Substitutions in a nanobody against an arsenate reductase-like protein

The starting design is a nanobody (VHH) modelled with all three of its binding loops, the CDRs, against an arsenate reductase-like protein from Pseudomonadota.

Target sequence: MTAAEPVLYGISNCDTVRRARRELREAGVACRFHDFRKDGLDPDTLDRWLDAVGWEALLNRRGTTWRRLPADTRATVDASGARALMLAEPTLIKRPVIEHSGQVSVGWDETTATALGARR

Starting nanobody: EVQLVESGGGLVQPGGSLRLSCAASGFPFYDYWMSWVRQAPGKGLEWIGRIEFDGDTEYNPSLKSLVTISRDNSKNTLYLQMNSLRAEDTATYYCARETDLPGAFDYWGQGTTVTVSS

Co-folded model of the target and the binder:
């Protein structure tokens, strides 16, 4: 199996994304970056993430985009609703989403950083 | 400490061109979106445009044909190329570091003044 470089998805100026990219770069680990705003989000890609981690793990409930949604929308969100919201507004997705060697992770923590070789 | 220092301002004739520079230090420059903002005498701030870490740009639609933003990450330097300058382009030009909230800036340079004299 050829070791493919990780692909990070998100918005490049997000604090967590900046930290992840900096740690990978400082460790000499190459990665590709996919910007939600410029490149959009393919439904098949989102479905892979939903299958891997679940919609609750993927949905960003801490940002301005979430807070601006109607209150009844926020109160009744379910798997199909979250999918529709994330396709319409990819900023509702937690960042970064990282694909590497068939695995999907969300966010940037010690486990993820170690698995990608950014921390020893 | 974060520092942003603009240079390259001065007096230019209408129709002329000018290239401004912004030297950045004290932070990992190439990880950040950077913007140019200007303020004409007696006016409010006007956003000119942004450049992302990879060189992708976005411009104020009213200025898009007049300006080009670039960066050299190996030199920690941000640039603003201005062409076909007019009297209304007389302003103080600032570089600014963008926060993780688009359109919000946490550090600014002291500015460089451009005067377009008819």
């Amino acid at each position: 199996m050829t070791a493919a470089e990780p692909v990070l998805y998100g918005i490049s100026n997000c604090d967590t994304v900046r930290r992840a990219r900096r740690e990978l770069r400082e460790a000499g680990v190459a990665c590709r970056f996919h910007d939600f705003r410029k490149d959009g989000l393919d439904p098949d890609t989102l479905d892979r993430w939903l299958d891997a981690v679940g919609w609750e793990a993927l949905l960003n409930r801490r940002g301005t985009t979430w807070r601006r949604l109607p209150a009844d929308t926020r109160a009744t969100v379910d798997a199909s609703g979250a999918r529709a919201l994330m396709l319409a507004e990819p900023t509702l997705i937690k960042r970064p989403v990282i694909e590497h060697s068939g695995q999907v992770s969300v966010g940037w923590d010690e486990t993820t950083a170690t698995a990608l070789g950014a921390r020893r | 400490e974060v520092q942003l220092v603009e240079s390259g301002g001065g007096l230019v004739q209408p129709g002329g061109s000018l290239r401004l520079s912004c030297a950045a230090s004290g932070f990992p420059f190439y990880d950040y979106w950077m913007s140019w903002v200007r303020q004409a005498p007696g006016k409010g701030l006007e956003w000119i445009g942004r450049i992302e870490f990879d060189g992708d740009t976005e411009y104020n639609p009213s200025l898009k044909s007049l300006v080009t933003i670039s960066r050299d990450n190996s030199k920690n330097t941000l640039y603003l190329q201005m062409n076909s300058l007019r009297a209304e382009d007389t302003a103080t030009y600032y570089c600014a570091r963008e926060t993780d909230l688009p359109g919000a800036f946490d550090y600014w340079g002291q500015g460089t003044t451009v005067t377009v004299s008819s």

Every structure and binding effect here is computed, not measured. Residues are numbered sequentially along each chain, not by an antibody scheme.

In CDR1, P28, Y30, D31 and Y32 lie against the target's helical arginines R18, R22 and R25, while the binder's W33 reaches target I11, S12, N13 and R37. In CDR2, F53 rests near target R21, and the acidic E52, D54 and D56 gather around target K38. CDR3 follows the target from N13 to D15. Each mutant is made from, and compared with, the best design so far, called the parent.

1. Q: What does E98H/D100N do in CDR3? A: Predicted binding is greatly reduced. In the parent, E98 makes a backbone hydrogen bond with target N13, and D100 lies against target C14 and D15. The mutant cannot be placed reliably, so neither substitution can be singled out.

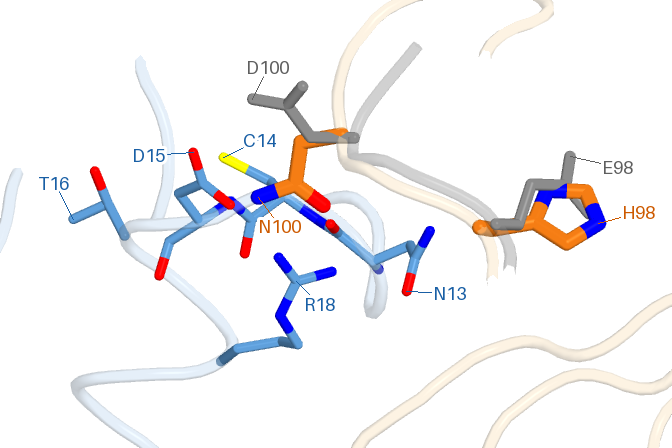
E98H/D100N laid onto the parent's pose near target N13, C14, D15 and R18, with old side chains gray, new ones orange and target residues blue. The close-ups each come from a single predicted structure, whose polar contacts are dashed; a bond that most other predictions lack is treated as absent in the text.

2. Q: How does F53D fare in CDR2? A: It is predicted to boost binding and becomes the parent. The phenylalanine rests against target S12, R21 and F33, whereas the aspartate hydrogen bonds to S12 and forms a salt bridge with R21. A carboxylate probably suits this serine and arginine better than a nonpolar ring does, even at the cost of the aromatic contact.

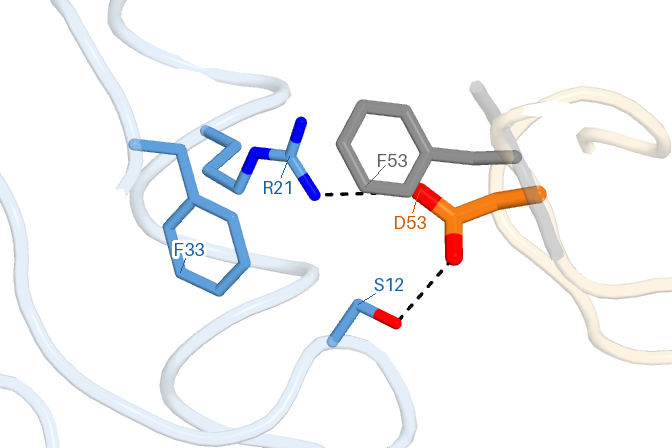
F53D beside target S12, R21 and F33.

3. Q: What follows from D31G/Y32W in CDR1? A: The mutant is superior by the score and is carried forward. Glycine gives up the aspartate's salt bridges to target R22 and R25 and only grazes S12 and R18. Tryptophan, like tyrosine, lies against target R18. Its broader ring may offer the arginine a better surface, but the contacts alone do not explain the gain.

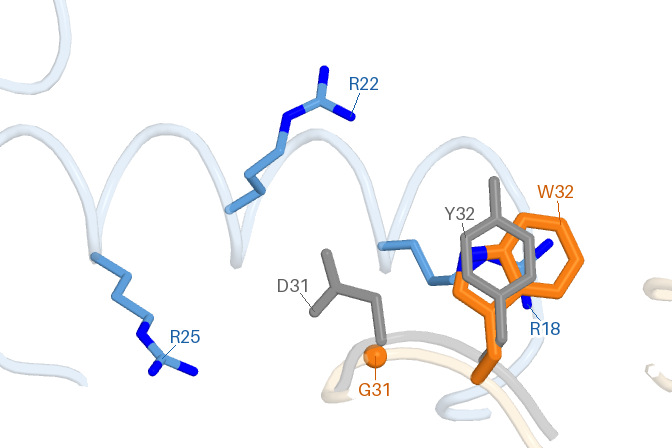
D31G/Y32W with target R18, R22 and R25.

4. Q: And G31D/W32Y/D100E? A: Predicted binding is improved, giving a new parent. The restored D31 forms a salt bridge with target R22, and Y32 keeps a ring against target R18. E100 remains near the like charge of target D15, but also touches C14 and hydrogen bonds to the D15 backbone. This design differs from mutant 2 only by D100E and ranks above it, so the glutamate is favored in its own right, perhaps for its extra reach.

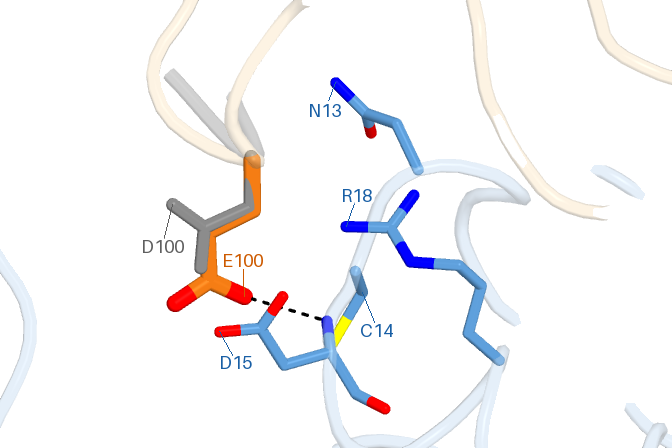
D100E among target N13, C14, D15 and R18.

5. Q: What happens with Y30D/E52S? A: This is a far poorer predicted binder, with no dependable pose. The parent's Y30 leans on target R25, and its E52 pairs with target K38 despite the nearby negative charge of target D35. Losing that salt bridge is a plausible cause, though the two substitutions are not separated here.

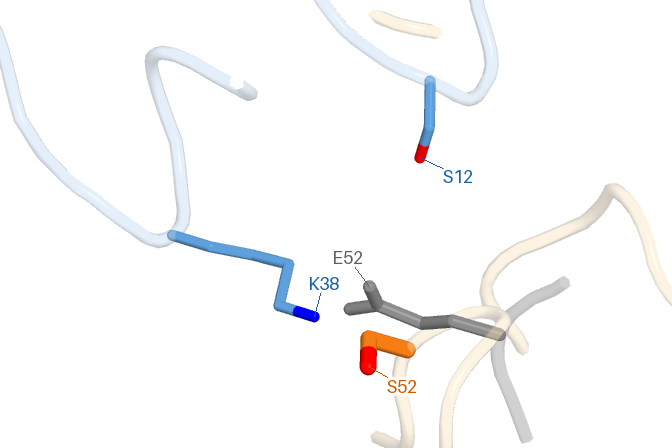
E52S near target S12 and K38.

6. Q: What about Y30D/Y32W? A: The pair is predicted to boost binding, and both substitutions pass into the parent. Position 30 trades contact with target R25 for a salt bridge to R22, while the binder's W32 takes over the contact with target R18. An acid and a broad aromatic ring are both natural partners for arginine, so either may contribute. Since Y30D is compatible with a gain, suspicion in mutant 5 shifts toward E52S.

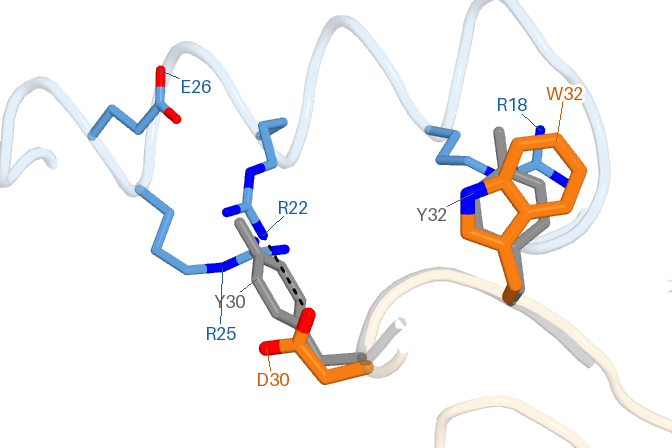
Y30D/Y32W alongside target R18, R22, R25 and E26.

7. Q: How does D30E/W32Y/E100D compare? A: It is inferior by the score, and the parent stays. E30 lies against target R25 instead of pairing with R22, Y32 still meets target R18, and D100 lacks the hydrogen bond to the target's D15 backbone. The unchanged D31 also loses its backbone hydrogen bond with target R18 and its salt bridge with R22. A new contact between binder W33 and target I11 apparently fails to compensate.

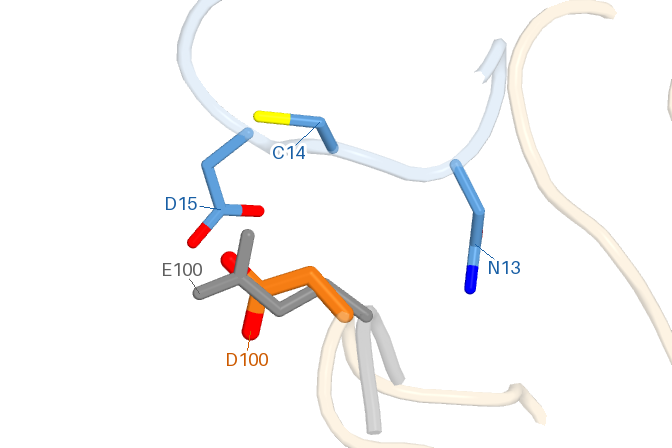
E100D next to target N13, C14 and D15.

8. Q: What is the effect of P28E/W32Y in CDR1? A: Predicted binding is reduced. Proline sits against target R22, which the glutamate hardly reaches, and position 32 stays on target R18. Meanwhile, binder D30 and D31 lose their salt bridges to that same R22. The rigid proline may help hold these acids in place, although W32Y could share the responsibility.

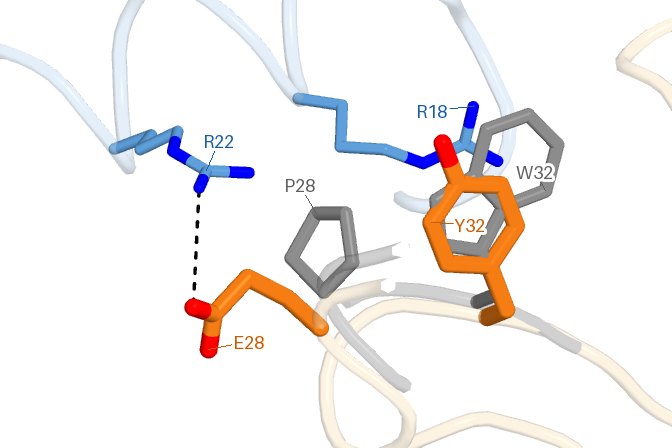
P28E/W32Y with target R18 and R22.

9. Q: Where does D30E/W33S/T99S land? A: It is far inferior by the score. In the parent, D30 pairs with target R22, T99 makes a backbone hydrogen bond with target N13, and W33 hydrogen bonds to target S12 while lying against N13 and R37. The mutant's placement is uncertain. Removing the large tryptophan ring seems the likeliest cause, but that substitution is not tested alone.

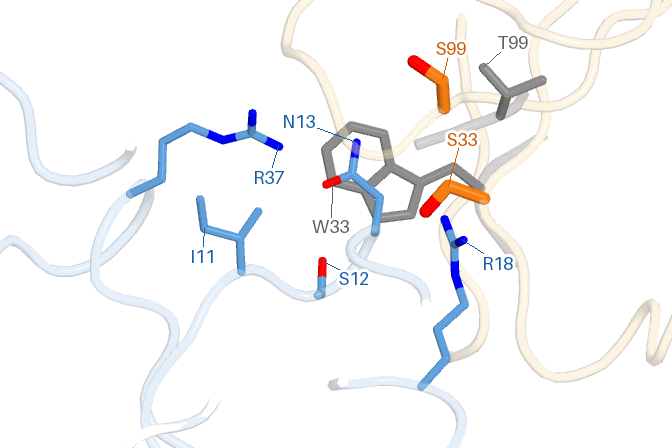
W33S/T99S amid target I11, S12, N13, R18 and R37.

10. Q: What does E100N do on its own? A: It is predicted to diminish binding sharply. Asparagine removes the like-charge pairing with target D15, and still touches and hydrogen bonds to that residue. However, the glutamate's bond to the D15 backbone and its contact with target C14 are gone. These appear to matter more than relief from charge repulsion.

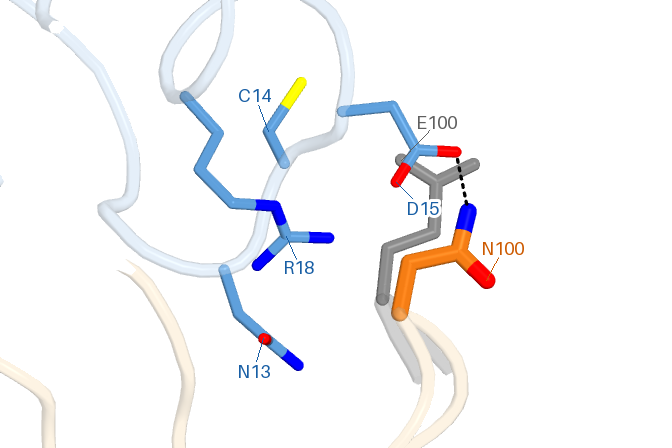
E100N beside target N13, C14, D15 and R18.

11. Q: How does W32Y/E100D fare? A: Predicted binding is greatly reduced. Tyrosine still meets target R18, and aspartate still meets target C14 and D15, but the hydrogen bond to the D15 backbone disappears, as does the backbone bond between binder D31 and target R18. Aspartate may simply be too short. Mutant 7 has the same substitutions plus D30E and loses less, so glutamate at position 30 does not seem harmful in that setting.

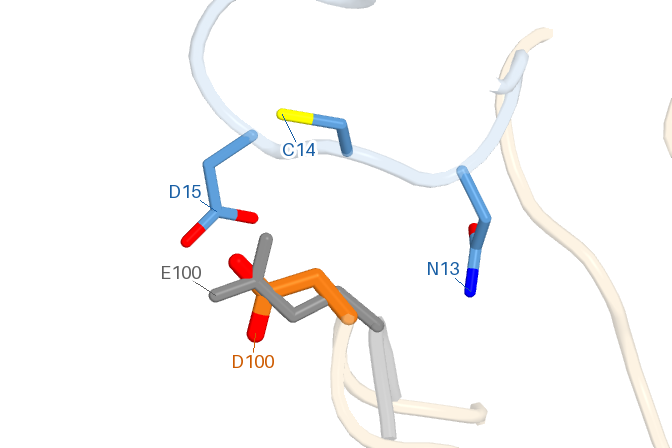
E100D with target N13, C14 and D15.

12. Q: What comes of E52Y in CDR2? A: The result is a much poorer predicted binder. Tyrosine rests against target K38 but cannot replace the glutamate's salt bridges to R37 and K38, and the binder's R50 now lies near the like charge of target R37. Binder P28 loses touch with target R22, and binder E100 with target D15, although W33 gains contacts with target I11 and N13. The acid at position 52 may therefore help seat the whole interface.

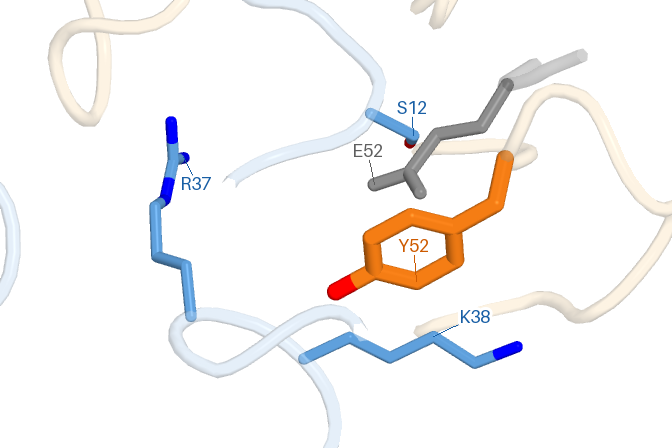
E52Y near target S12, R37 and K38.

13. Q: And D30Y/E52D/D53T? A: This combination is far inferior by the score and yields no trustworthy pose. It removes the acids that pair with target R22 and R21, and shortens the one that pairs with target R37 and K38. Weaker charge pairing is a reasonable explanation, but each substitution's share is unknown.

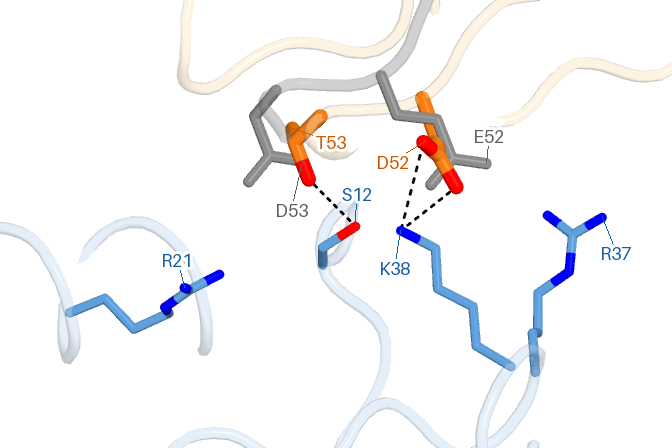
E52D/D53T among target S12, R21, R37 and K38.

14. Q: What does D53E do? A: Predicted binding is essentially unchanged, and the parent keeps D53. Glutamate makes the same hydrogen bond to target S12 and salt bridge with R21. The site seems to accept a carboxylate at either length, perhaps because the flexible arginine can adjust.

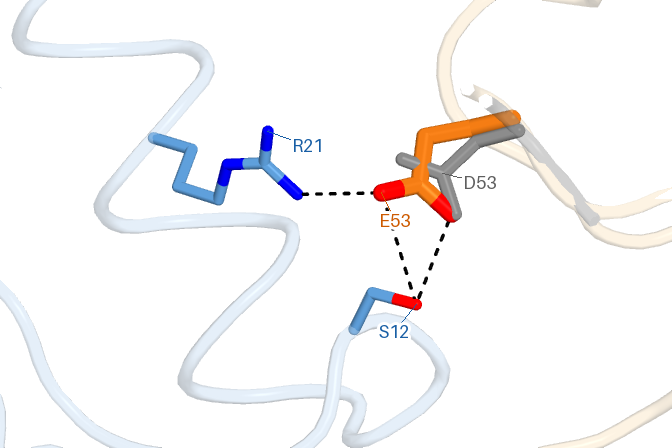
D53E beside target S12 and R21.

15. Q: How does E100H compare with the parent? A: It is predicted to diminish binding greatly. Histidine only brushes target N13 and D15, giving up the glutamate's close fit against C14 and D15 and its hydrogen bond to the backbone. As with aspartate and asparagine, the likely problem is failing to reach that backbone with a suitable acceptor.

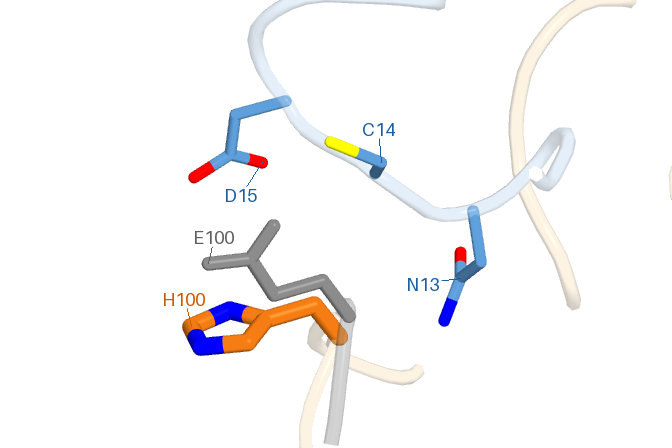
E100H next to target N13, C14 and D15.

16. Q: What happens with D53S/E98I? A: Predicted binding is severely reduced, and no reliable pose emerges. The parent's D53 bonds to target S12 and R21, whereas its E98 only skims target N13. Serine cannot form the salt bridge, which may explain the loss. Yet mutant 1 also replaces E98 and falls steeply, so a role for that residue in shaping CDR3 remains possible.

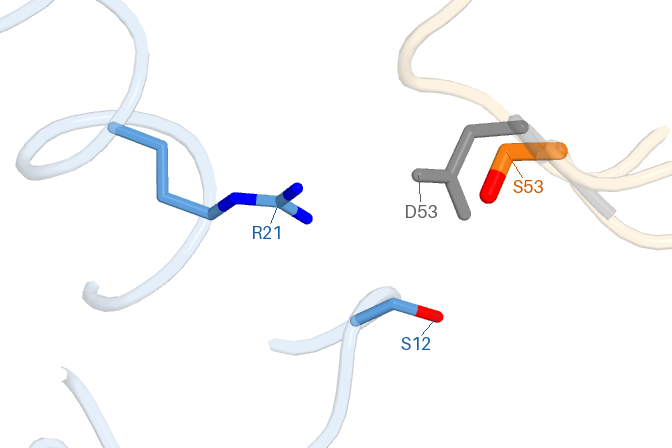
D53S with target S12 and R21.

17. Q: What is the effect of P28D/W33Q? A: This is a far poorer predicted binder, and its position on the target is unresolved. It lacks the proline that meets target R22 and the tryptophan that spans target S12, N13 and R37. Glutamine can hydrogen bond but probably cannot cover the same surface. Mutants 8 and 9 cast suspicion on both positions, so neither takes sole blame.

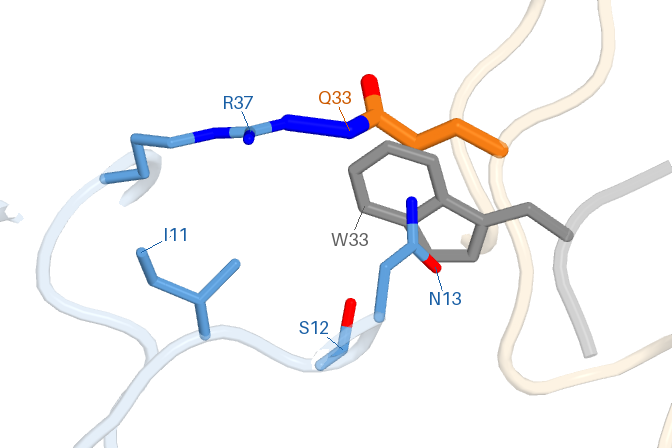
W33Q amid target I11, S12, N13 and R37.

The best design overall is mutant 6, which differs from the start by Y30D/Y32W/F53D/D100E. It is a far better predicted binder than the starting design, and its interface is modelled with confidence.

Final nanobody: EVQLVESGGGLVQPGGSLRLSCAASGFPFDDWWMSWVRQAPGKGLEWIGRIEDDGDTEYNPSLKSLVTISRDNSKNTLYLQMNSLRAEDTATYYCARETELPGAFDYWGQGTTVTVSS

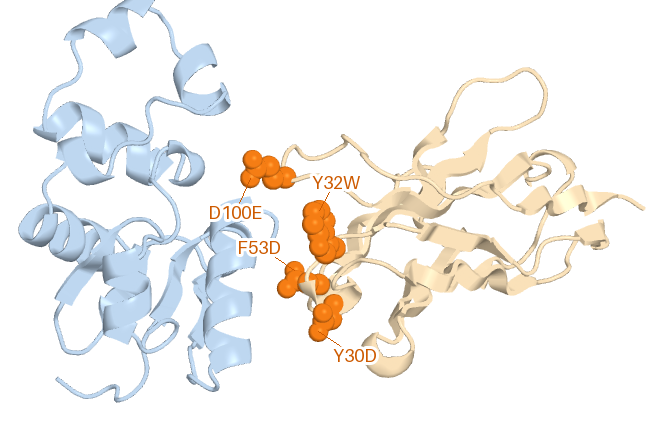
The whole final complex, with the target pale blue, the binder pale orange and the side chains that differ from the start as orange spheres.

Against this arginine- and lysine-rich surface, the predictions favor well-placed acids around a pair of aromatic rings. In CDR2, that means E52 facing target R37 and K38, and either aspartate or glutamate at position 53 facing target S12 and R21. Binder D54 and D56 also pair with target K38, though neither is varied. In CDR3, position 100 does best as glutamate, which reaches the backbone of target D15 despite the like charge, while binder T99 makes a backbone hydrogen bond with target N13.

In CDR1, the favored arrangement has P28 and D30 at target R22, D31 at target R18, R22 and R25, W32 against target R18, and W33 across target S12, N13 and R37. The evidence here comes from combined substitutions, so the individual preferences are less certain.

The predictions argue against aspartate, asparagine or histidine at binder position 100, tyrosine at 52 and phenylalanine at 53, and more tentatively against replacing P28, W33 or E98. Extra negative charge is not enough in itself, since both mutants with an acid at position 28 rank below their parent. The acids that the predictions favor are those that reach a specific partner on the target.